# Mutating a nanobody against a Klebsiella synthase

The target was 2-amino-3,7-dideoxy-D-threo-hept-6-ulosonate synthase from Klebsiella pneumoniae.

Target sequence: MELGADVIKTRFTGSPEDRLIVEAAGVPVLALGGPKTGIDGYFKFVQHCMQMGAKGVAVGRNITQDPQPAKVVAGLNAIIHENATAEDAYSLYMAK

Starting nanobody, numbered sequentially along the chain: EVQLVESGGGLVQAGGSLRLSCVASGIDVSDHRLAWYRQPPGNERDWVATIGPRYTLYADSVKGRFTVSRDNAKNTLYLQMNSLEPEDTATYYCWDKGTKIWGQGTLVTVSS

Backbone model:
Amino acid sequence: MELGADVIKTRFTGSPEDRLIVEAAGVPVLALGGPKTGIDGYFKFVQHCMQMGAKGVAVGRNITQDPQPAKVVAGLNAIIHENATAEDAYSLYMAK
Amino acid sequence: EVQLVESGGGLVQAGGSLRLSCVASGIDVSDHRLAWYRQPPGNERDWVATIGPRYTLYADSVKGRFTVSRDNAKNTLYLQMNSLEPEDTATYYCWDKGTKIWGQGTLVTVSS
Repeated sequence: MELGADVIKTRFTGSPEDRLIVEAAGVPVLALGGPKTGIDGYFKFVQHCMQMGAKGVAVGRNITQDPQPAKVVAGLNAIIHENATAEDAYSLYMAK
Repeated sequence: EVQLVESGGGLVQAGGSLRLSCVASGIDVSDHRLAWYRQPPGNERDWVATIGPRYTLYADSVKGRFTVSRDNAKNTLYLQMNSLEPEDTATYYCWDKGTKIWGQGTLVTVSS
């Protein structure tokens, strides 16, 4: 017997057409994708995905390979759970 | 014209408290994302806290000690600073993210 949550992981492009992915899914969607460089650009992509109706993002290397992984997580939590802007998440990431 | 005017700075002993005010004109603080920054003597301006429509965010160095809030009726942003330490010595500025206007700053000096 297979047990698990019905969740789709699929690539977002960063364009308004990404909303069609969420509308067609019928289940929660985790977004894949985004720029490989610049955490500020990645936070903007995550904000876009949330605005399109994604439930969150599927991350790995964006956290594990960043010099400040805890700050990446803090920024993502602000965007995903607090509805903060990417700019405000970047302030968390850059803070001393 | 948008103006932000900080006040409430001064000299305080370590462990003490101060409340800073930022009175805004030309914008509604209820509609804006606003932030506190600080500039220690001889250093760069550092982000301290942000208040958005439904969230507040703090630099790790001040979390648990500082609280940002607003009074929409007075069109004023506040920074409550508790458990102050000499490292908190700086000129404190408020900043409106939408208009990118800075206040003039208010000096906080924390003596040991």

All structures and outcomes described here were computed, and none was measured in an experiment.

## Trial 1: G52N, L57I and K97R

In the nanobody's CDR2, G52 had no lasting target contact, while L57 rested against target D88 and L92. In CDR3, K97 formed a salt bridge with D88. Together, the mutations were expected to reduce affinity sharply relative to the starting design. No reliable binding pose emerged. Isoleucine branches closer to the backbone than leucine and may have fitted poorly, although its effect was not isolated.

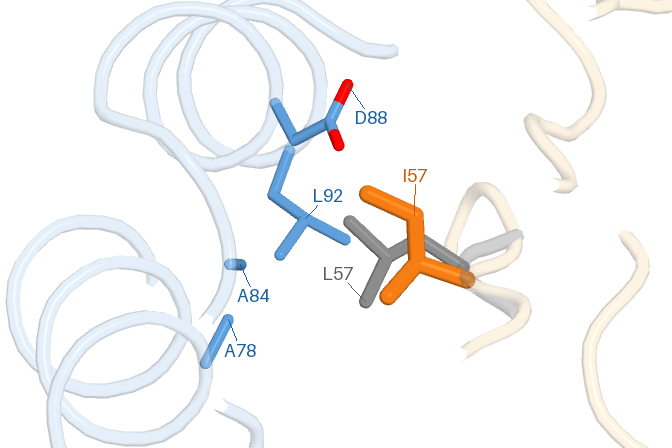
L57I beside target A78, A84, D88 and L92, with the old side chain gray, the new one orange and target residues blue. Only one of the repeated predictions is pictured each time, with dashes for its possible hydrogen bonds; the text counts only contacts that most of the models share.

## Trial 2: Y55L and K97Y

Y55 in CDR2 lay against target N83, A84 and D88 and hydrogen-bonded to D88, the partner of binder K97. A large drop in predicted affinity followed, and the variant could not be placed with confidence. Leucine lacks tyrosine's flat ring and hydroxyl, so both packing and hydrogen bonding may have suffered.

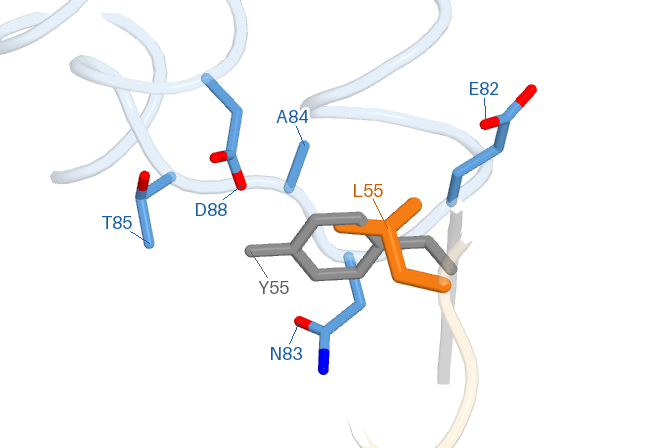
Y55L near target N83, A84 and D88.

## Trial 3: R33H, Y55L and K97H

R33 in CDR1 formed salt bridges with target E87 and D88, and both touched and hydrogen-bonded to T85. It was replaced along with two other partners of D88, Y55 and K97. This combination was expected to reduce affinity greatly, and its contacts remained uncertain. Histidine is shorter than arginine and mostly neutral, probably a poor match for this acidic patch.

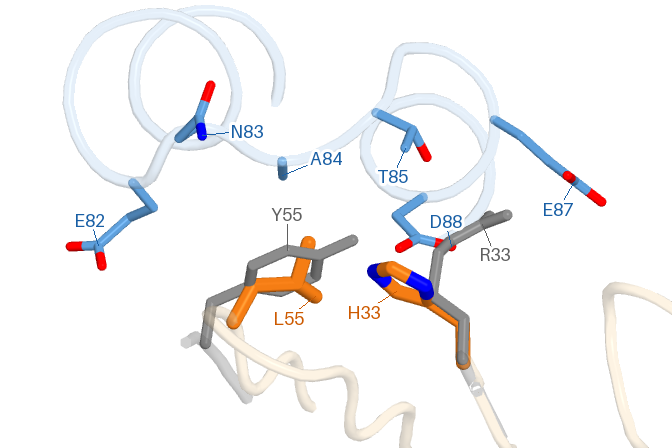
Y55L and R33H overlaid on the earlier pose, near target T85, E87 and D88.

## Trial 4: R33F, T50S and Y55H

T50 in CDR2 only grazed target D88, whereas R33 and Y55 made polar bonds to it. Predicted affinity fell far below that of the running best, still the starting design. No dependable complex was found. Phenylalanine can form neither salt bridges nor conventional side-chain hydrogen bonds, which may have left the target's carboxylates short of partners.

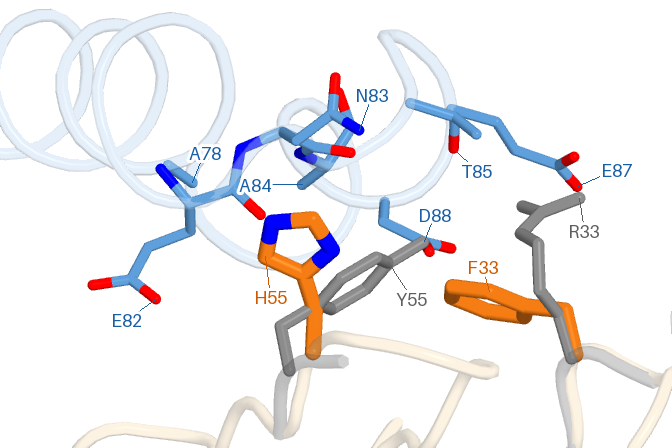
Y55H and R33F laid onto the earlier pose, beside target N83, T85, E87 and D88.

## Trial 5: Y55M and Y58F

Two CDR2 tyrosines changed: Y55, which covered target N83, A84 and D88, and Y58, which brushed target L92. The pair was expected to reduce affinity severely. The binding geometry was unresolved, but since Y58F removed only a hydroxyl from a marginal contact, exchanging the Y55 ring for flexible methionine seemed the likelier cause.

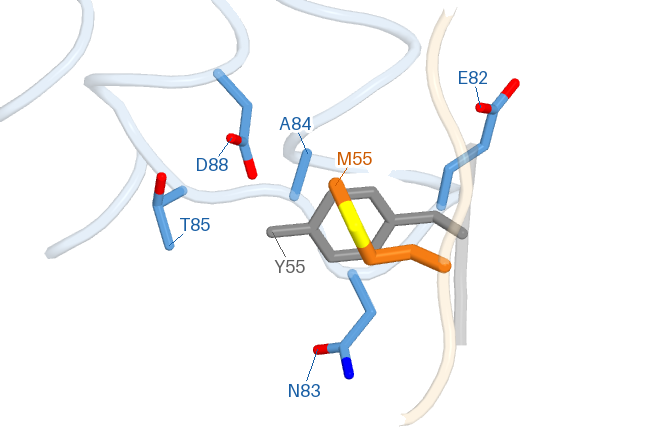
Y55M next to target N83, A84 and D88.

## Trial 6: R33H, R54E and Y55N

R54 in CDR2 had no persistent target partner, while R33 and Y55 both engaged target D88. Replacing them brought a steep predicted loss of affinity, with no trustworthy pose. Removing two positive charges and adding a negative one plausibly suited the acidic surface badly, and asparagine offered less packing area than tyrosine.

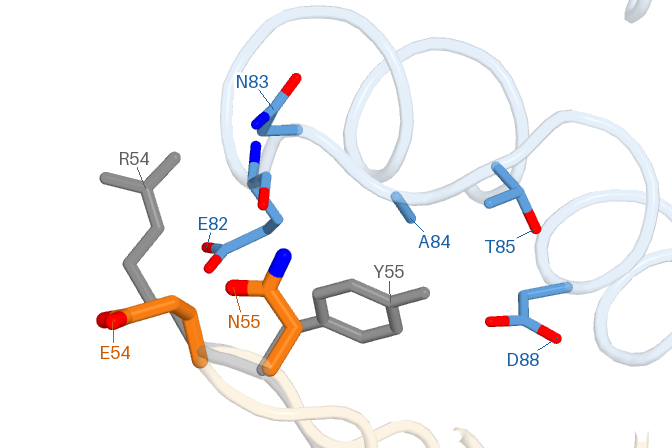
Y55N and R54E superimposed on the earlier pose, near target E82, N83 and D88.

## Trial 7: R33M, Y58R and K97N

R33 and K97 supplied the salt bridges to target D88, and Y58 lightly touched target L92. These mutations were expected to leave affinity much lower. The nanobody had no convincing placement. Both basic partners of D88 had become neutral, and the new arginine at position 58 apparently did not compensate, though the individual costs could not be separated.

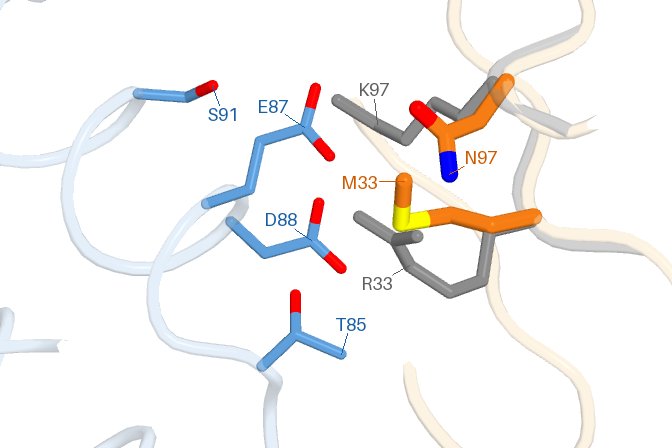
R33M and K97N on the earlier pose, with target T85, E87, D88 and S91.

## Trial 8: R33K, R54N and L57H

R33 engaged target T85, E87 and D88, L57 leaned on D88 and L92, and R54 lacked a regular contact. Computed affinity dropped heavily, and new contacts could not be assigned. Lysine kept the charge but lacked arginine's broad hydrogen-bonding group, while histidine made a hydrophobic contact more polar. Either could have mattered.

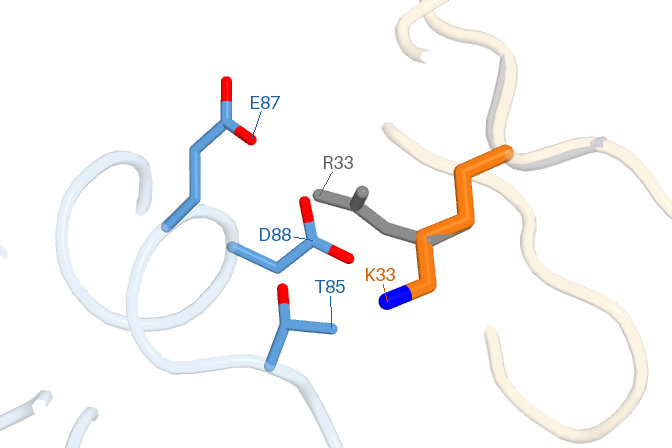
R33K overlaid on the earlier pose, beside target T85, E87 and D88.

## Trial 9: S30R, T50V and G98D

Neither S30 in CDR1 nor G98 in CDR3 contacted the target consistently, and T50 just reached target D88. The mutations were expected to enhance affinity, and all three were carried forward in the new running best.

V50 now packed against D88, while R30 and D98 found no stable partners. Binder L57 traded target L92 for A78, and framework S61 gained hydrogen bonding to the backbone of target K96, including through its own backbone. Replacing threonine's hydroxyl with a methyl may have seated the interface more snugly, although indirect effects of the other mutations remained possible.

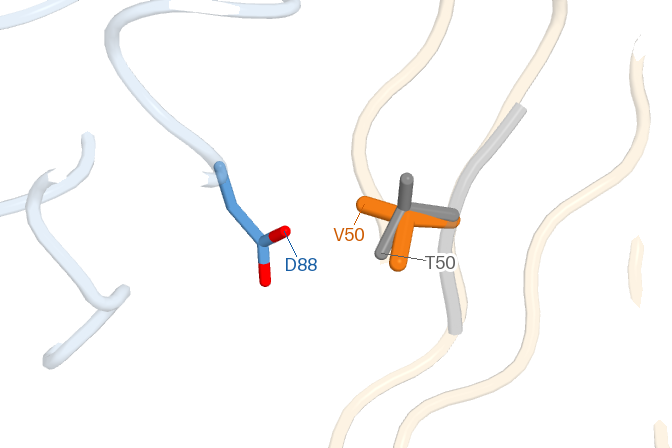
T50V beside target D88.

## Trial 10: Y55E and Y58A

In the running best, Y55 still hydrogen-bonded to target D88 and covered N83 and A84, while Y58 skimmed target L92. The prediction was a large reduction in affinity, without a credible pose. Glutamate removed the ring and put negative charge where D88 would probably repel it.

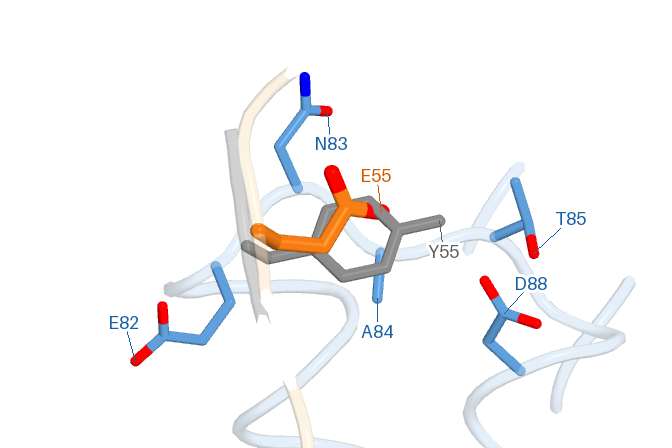
Y55E laid onto the earlier pose, near target E82, N83, A84 and D88.

## Trial 11: R33K and Y55K

Lysines replaced R33 and Y55, which held target D88 by a salt bridge and a hydrogen bond, respectively. This change was expected to reduce affinity drastically. No bound arrangement was well supported, suggesting that positive charge alone could not substitute for the shapes and bonding geometry of the original pair.

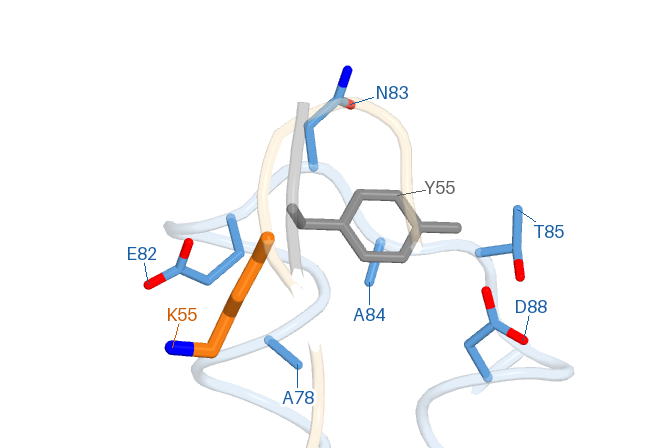
Y55K on the earlier pose, with target E82, N83, A84 and D88.

## Trial 12: L57I and K97A

L57 now sat against target A78 and D88, and K97 formed salt bridges with target E87 and D88. Affinity was predicted to fall far short of the running best, and the pose was uncertain. A second loss involving L57I hinted that leucine's shape mattered, but position 97 had also changed both times.

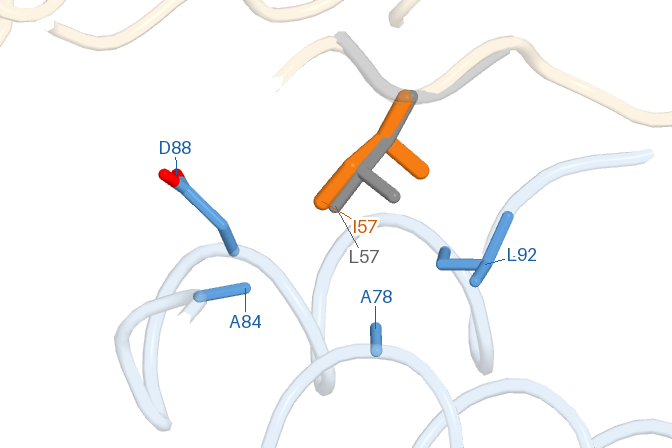
L57I superimposed on the earlier pose, among target A78, A84, D88 and L92.

## Trial 13: R54N, Y55M and Y58D

R54 and Y58 made glancing contacts with target E82 and L92, respectively, on either side of Y55 and its bond to target D88. The three CDR2 mutations were expected to reduce affinity substantially. No interface could be defined reliably. Losing the Y55 ring while making the loop more negative probably disfavored this acidic site.

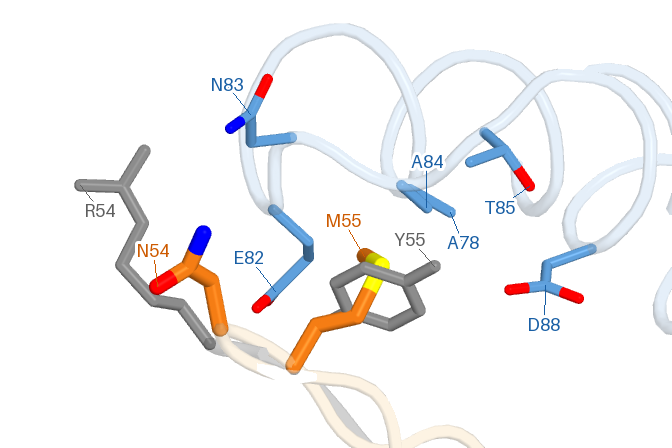
Y55M and R54N overlaid on the earlier pose, near target E82, N83 and D88.

## Trial 14: Y55Q, L57D and K97E

All three original residues contacted target D88, with L57 also reaching A78 and K97 reaching E87. Modelled affinity declined steeply, leaving no clear pose. Two new carboxylates near the target's acids likely caused repulsion, compounded by the loss of aromatic and aliphatic packing.

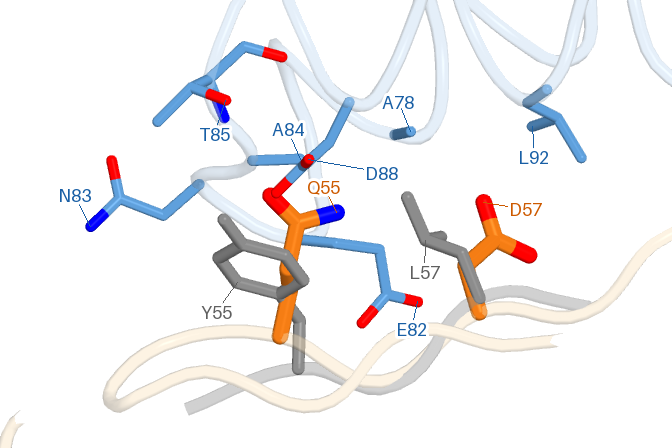
Y55Q and L57D on the earlier pose, beside target A78, A84, D88 and L92.

## Trial 15: V50I and R54K

V50 pressed against target D88, and R54 had only a faint contact with target E82. These chemically conservative mutations were expected to reduce affinity by a wide margin. Without a reliable pose, contacts could not explain the result. One possibility was that position 50 had no room for isoleucine's extra carbon.

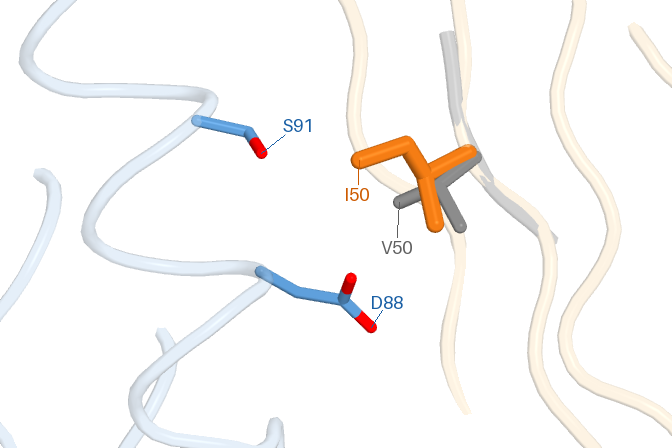
V50I laid onto the earlier pose, near target D88 and S91.

## Trial 16: Y55L and A59N

A59 in CDR2 brushed target A95 and K96, while Y55 lay over target N83, A84 and D88. Much weaker binding was predicted, and the variant's position was unresolved. Leucine again removed the hydroxyl that bonded to D88, a plausible cost, though the larger residue at position 59 may also have interfered.

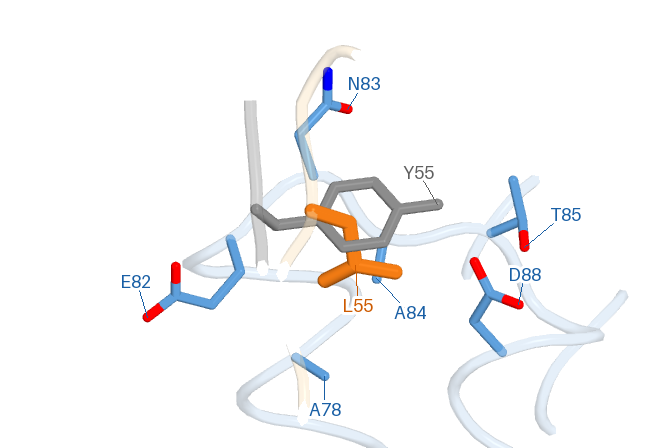
Y55L superimposed on the earlier pose, with target N83, A84 and D88.

## Trial 17: P53K and K97N

P53 in CDR2 had no sustained target contact, while K97 paired with target E87 and D88. The two mutations were expected to enhance affinity, and both entered the running best.

K53 gained no steady partner, and N97 only grazed D88, so the contacts did not explain the improvement. K53 may have altered the loop's flexibility or offset the lost charge. The salt bridges from position 97 were evidently dispensable in this setting, where, unlike in trial 7, R33 remained.

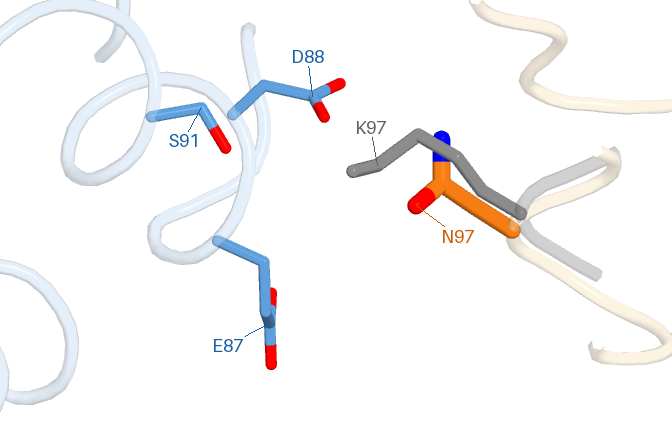
K97N beside target E87, D88 and S91.

## The final design

The best design overall carried S30R, T50V, P53K, K97N and G98D. Together they were expected to enhance affinity greatly over the start, and the interface was predicted with moderate confidence.

Final sequence: EVQLVESGGGLVQAGGSLRLSCVASGIDVRDHRLAWYRQPPGNERDWVAVIGKRYTLYADSVKGRFTVSRDNAKNTLYLQMNSLEPEDTATYYCWDNDTKIWGQGTLVTVSS

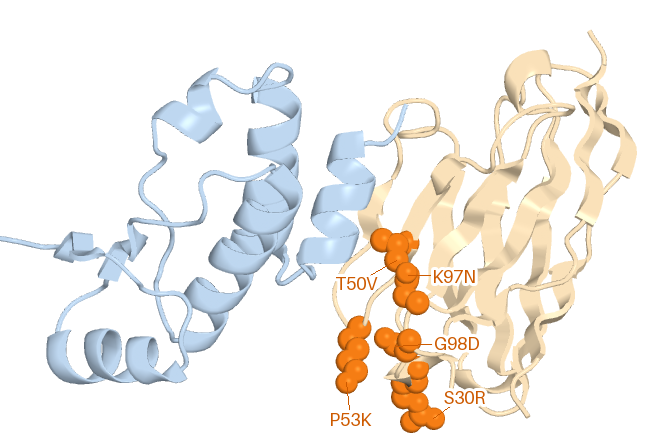
The final complex, with the target pale blue, the nanobody pale orange and side chains that differ from the start as orange spheres.

## What this target wants from a binder

The predictions favored a binder that surrounded target D88 with complementary side chains. Arginine at position 33 supplied a salt bridge to it and a hydrogen bond to target T85. Tyrosine at 55 hydrogen-bonded to D88 and packed against target N83 and A84. Leucine at 57 spanned target A78 and D88, and a compact valine at 50 added packing against D88. Every variant that replaced R33, Y55 or L57 fared far worse, although each carried more than one mutation.

Framework residues completed the modelled interface. The aromatic W47 lay against target S91, L92 and A95, the acidic D46 and D60 paired with target K96 and K71, respectively, and S61 bonded to the K96 backbone. Alternatives at these positions were not tested.

The predictions favored keeping these contacts and avoiding acidic residues at 55 and 57, the loss of tyrosine at 55, and possibly extra bulk at 50. Even combinations containing mild swaps such as R33K or L57I were disfavored, whereas position 97 could accept a neutral asparagine alongside P53K. Both predicted gains came from changes around an intact core of R33, Y55 and L57.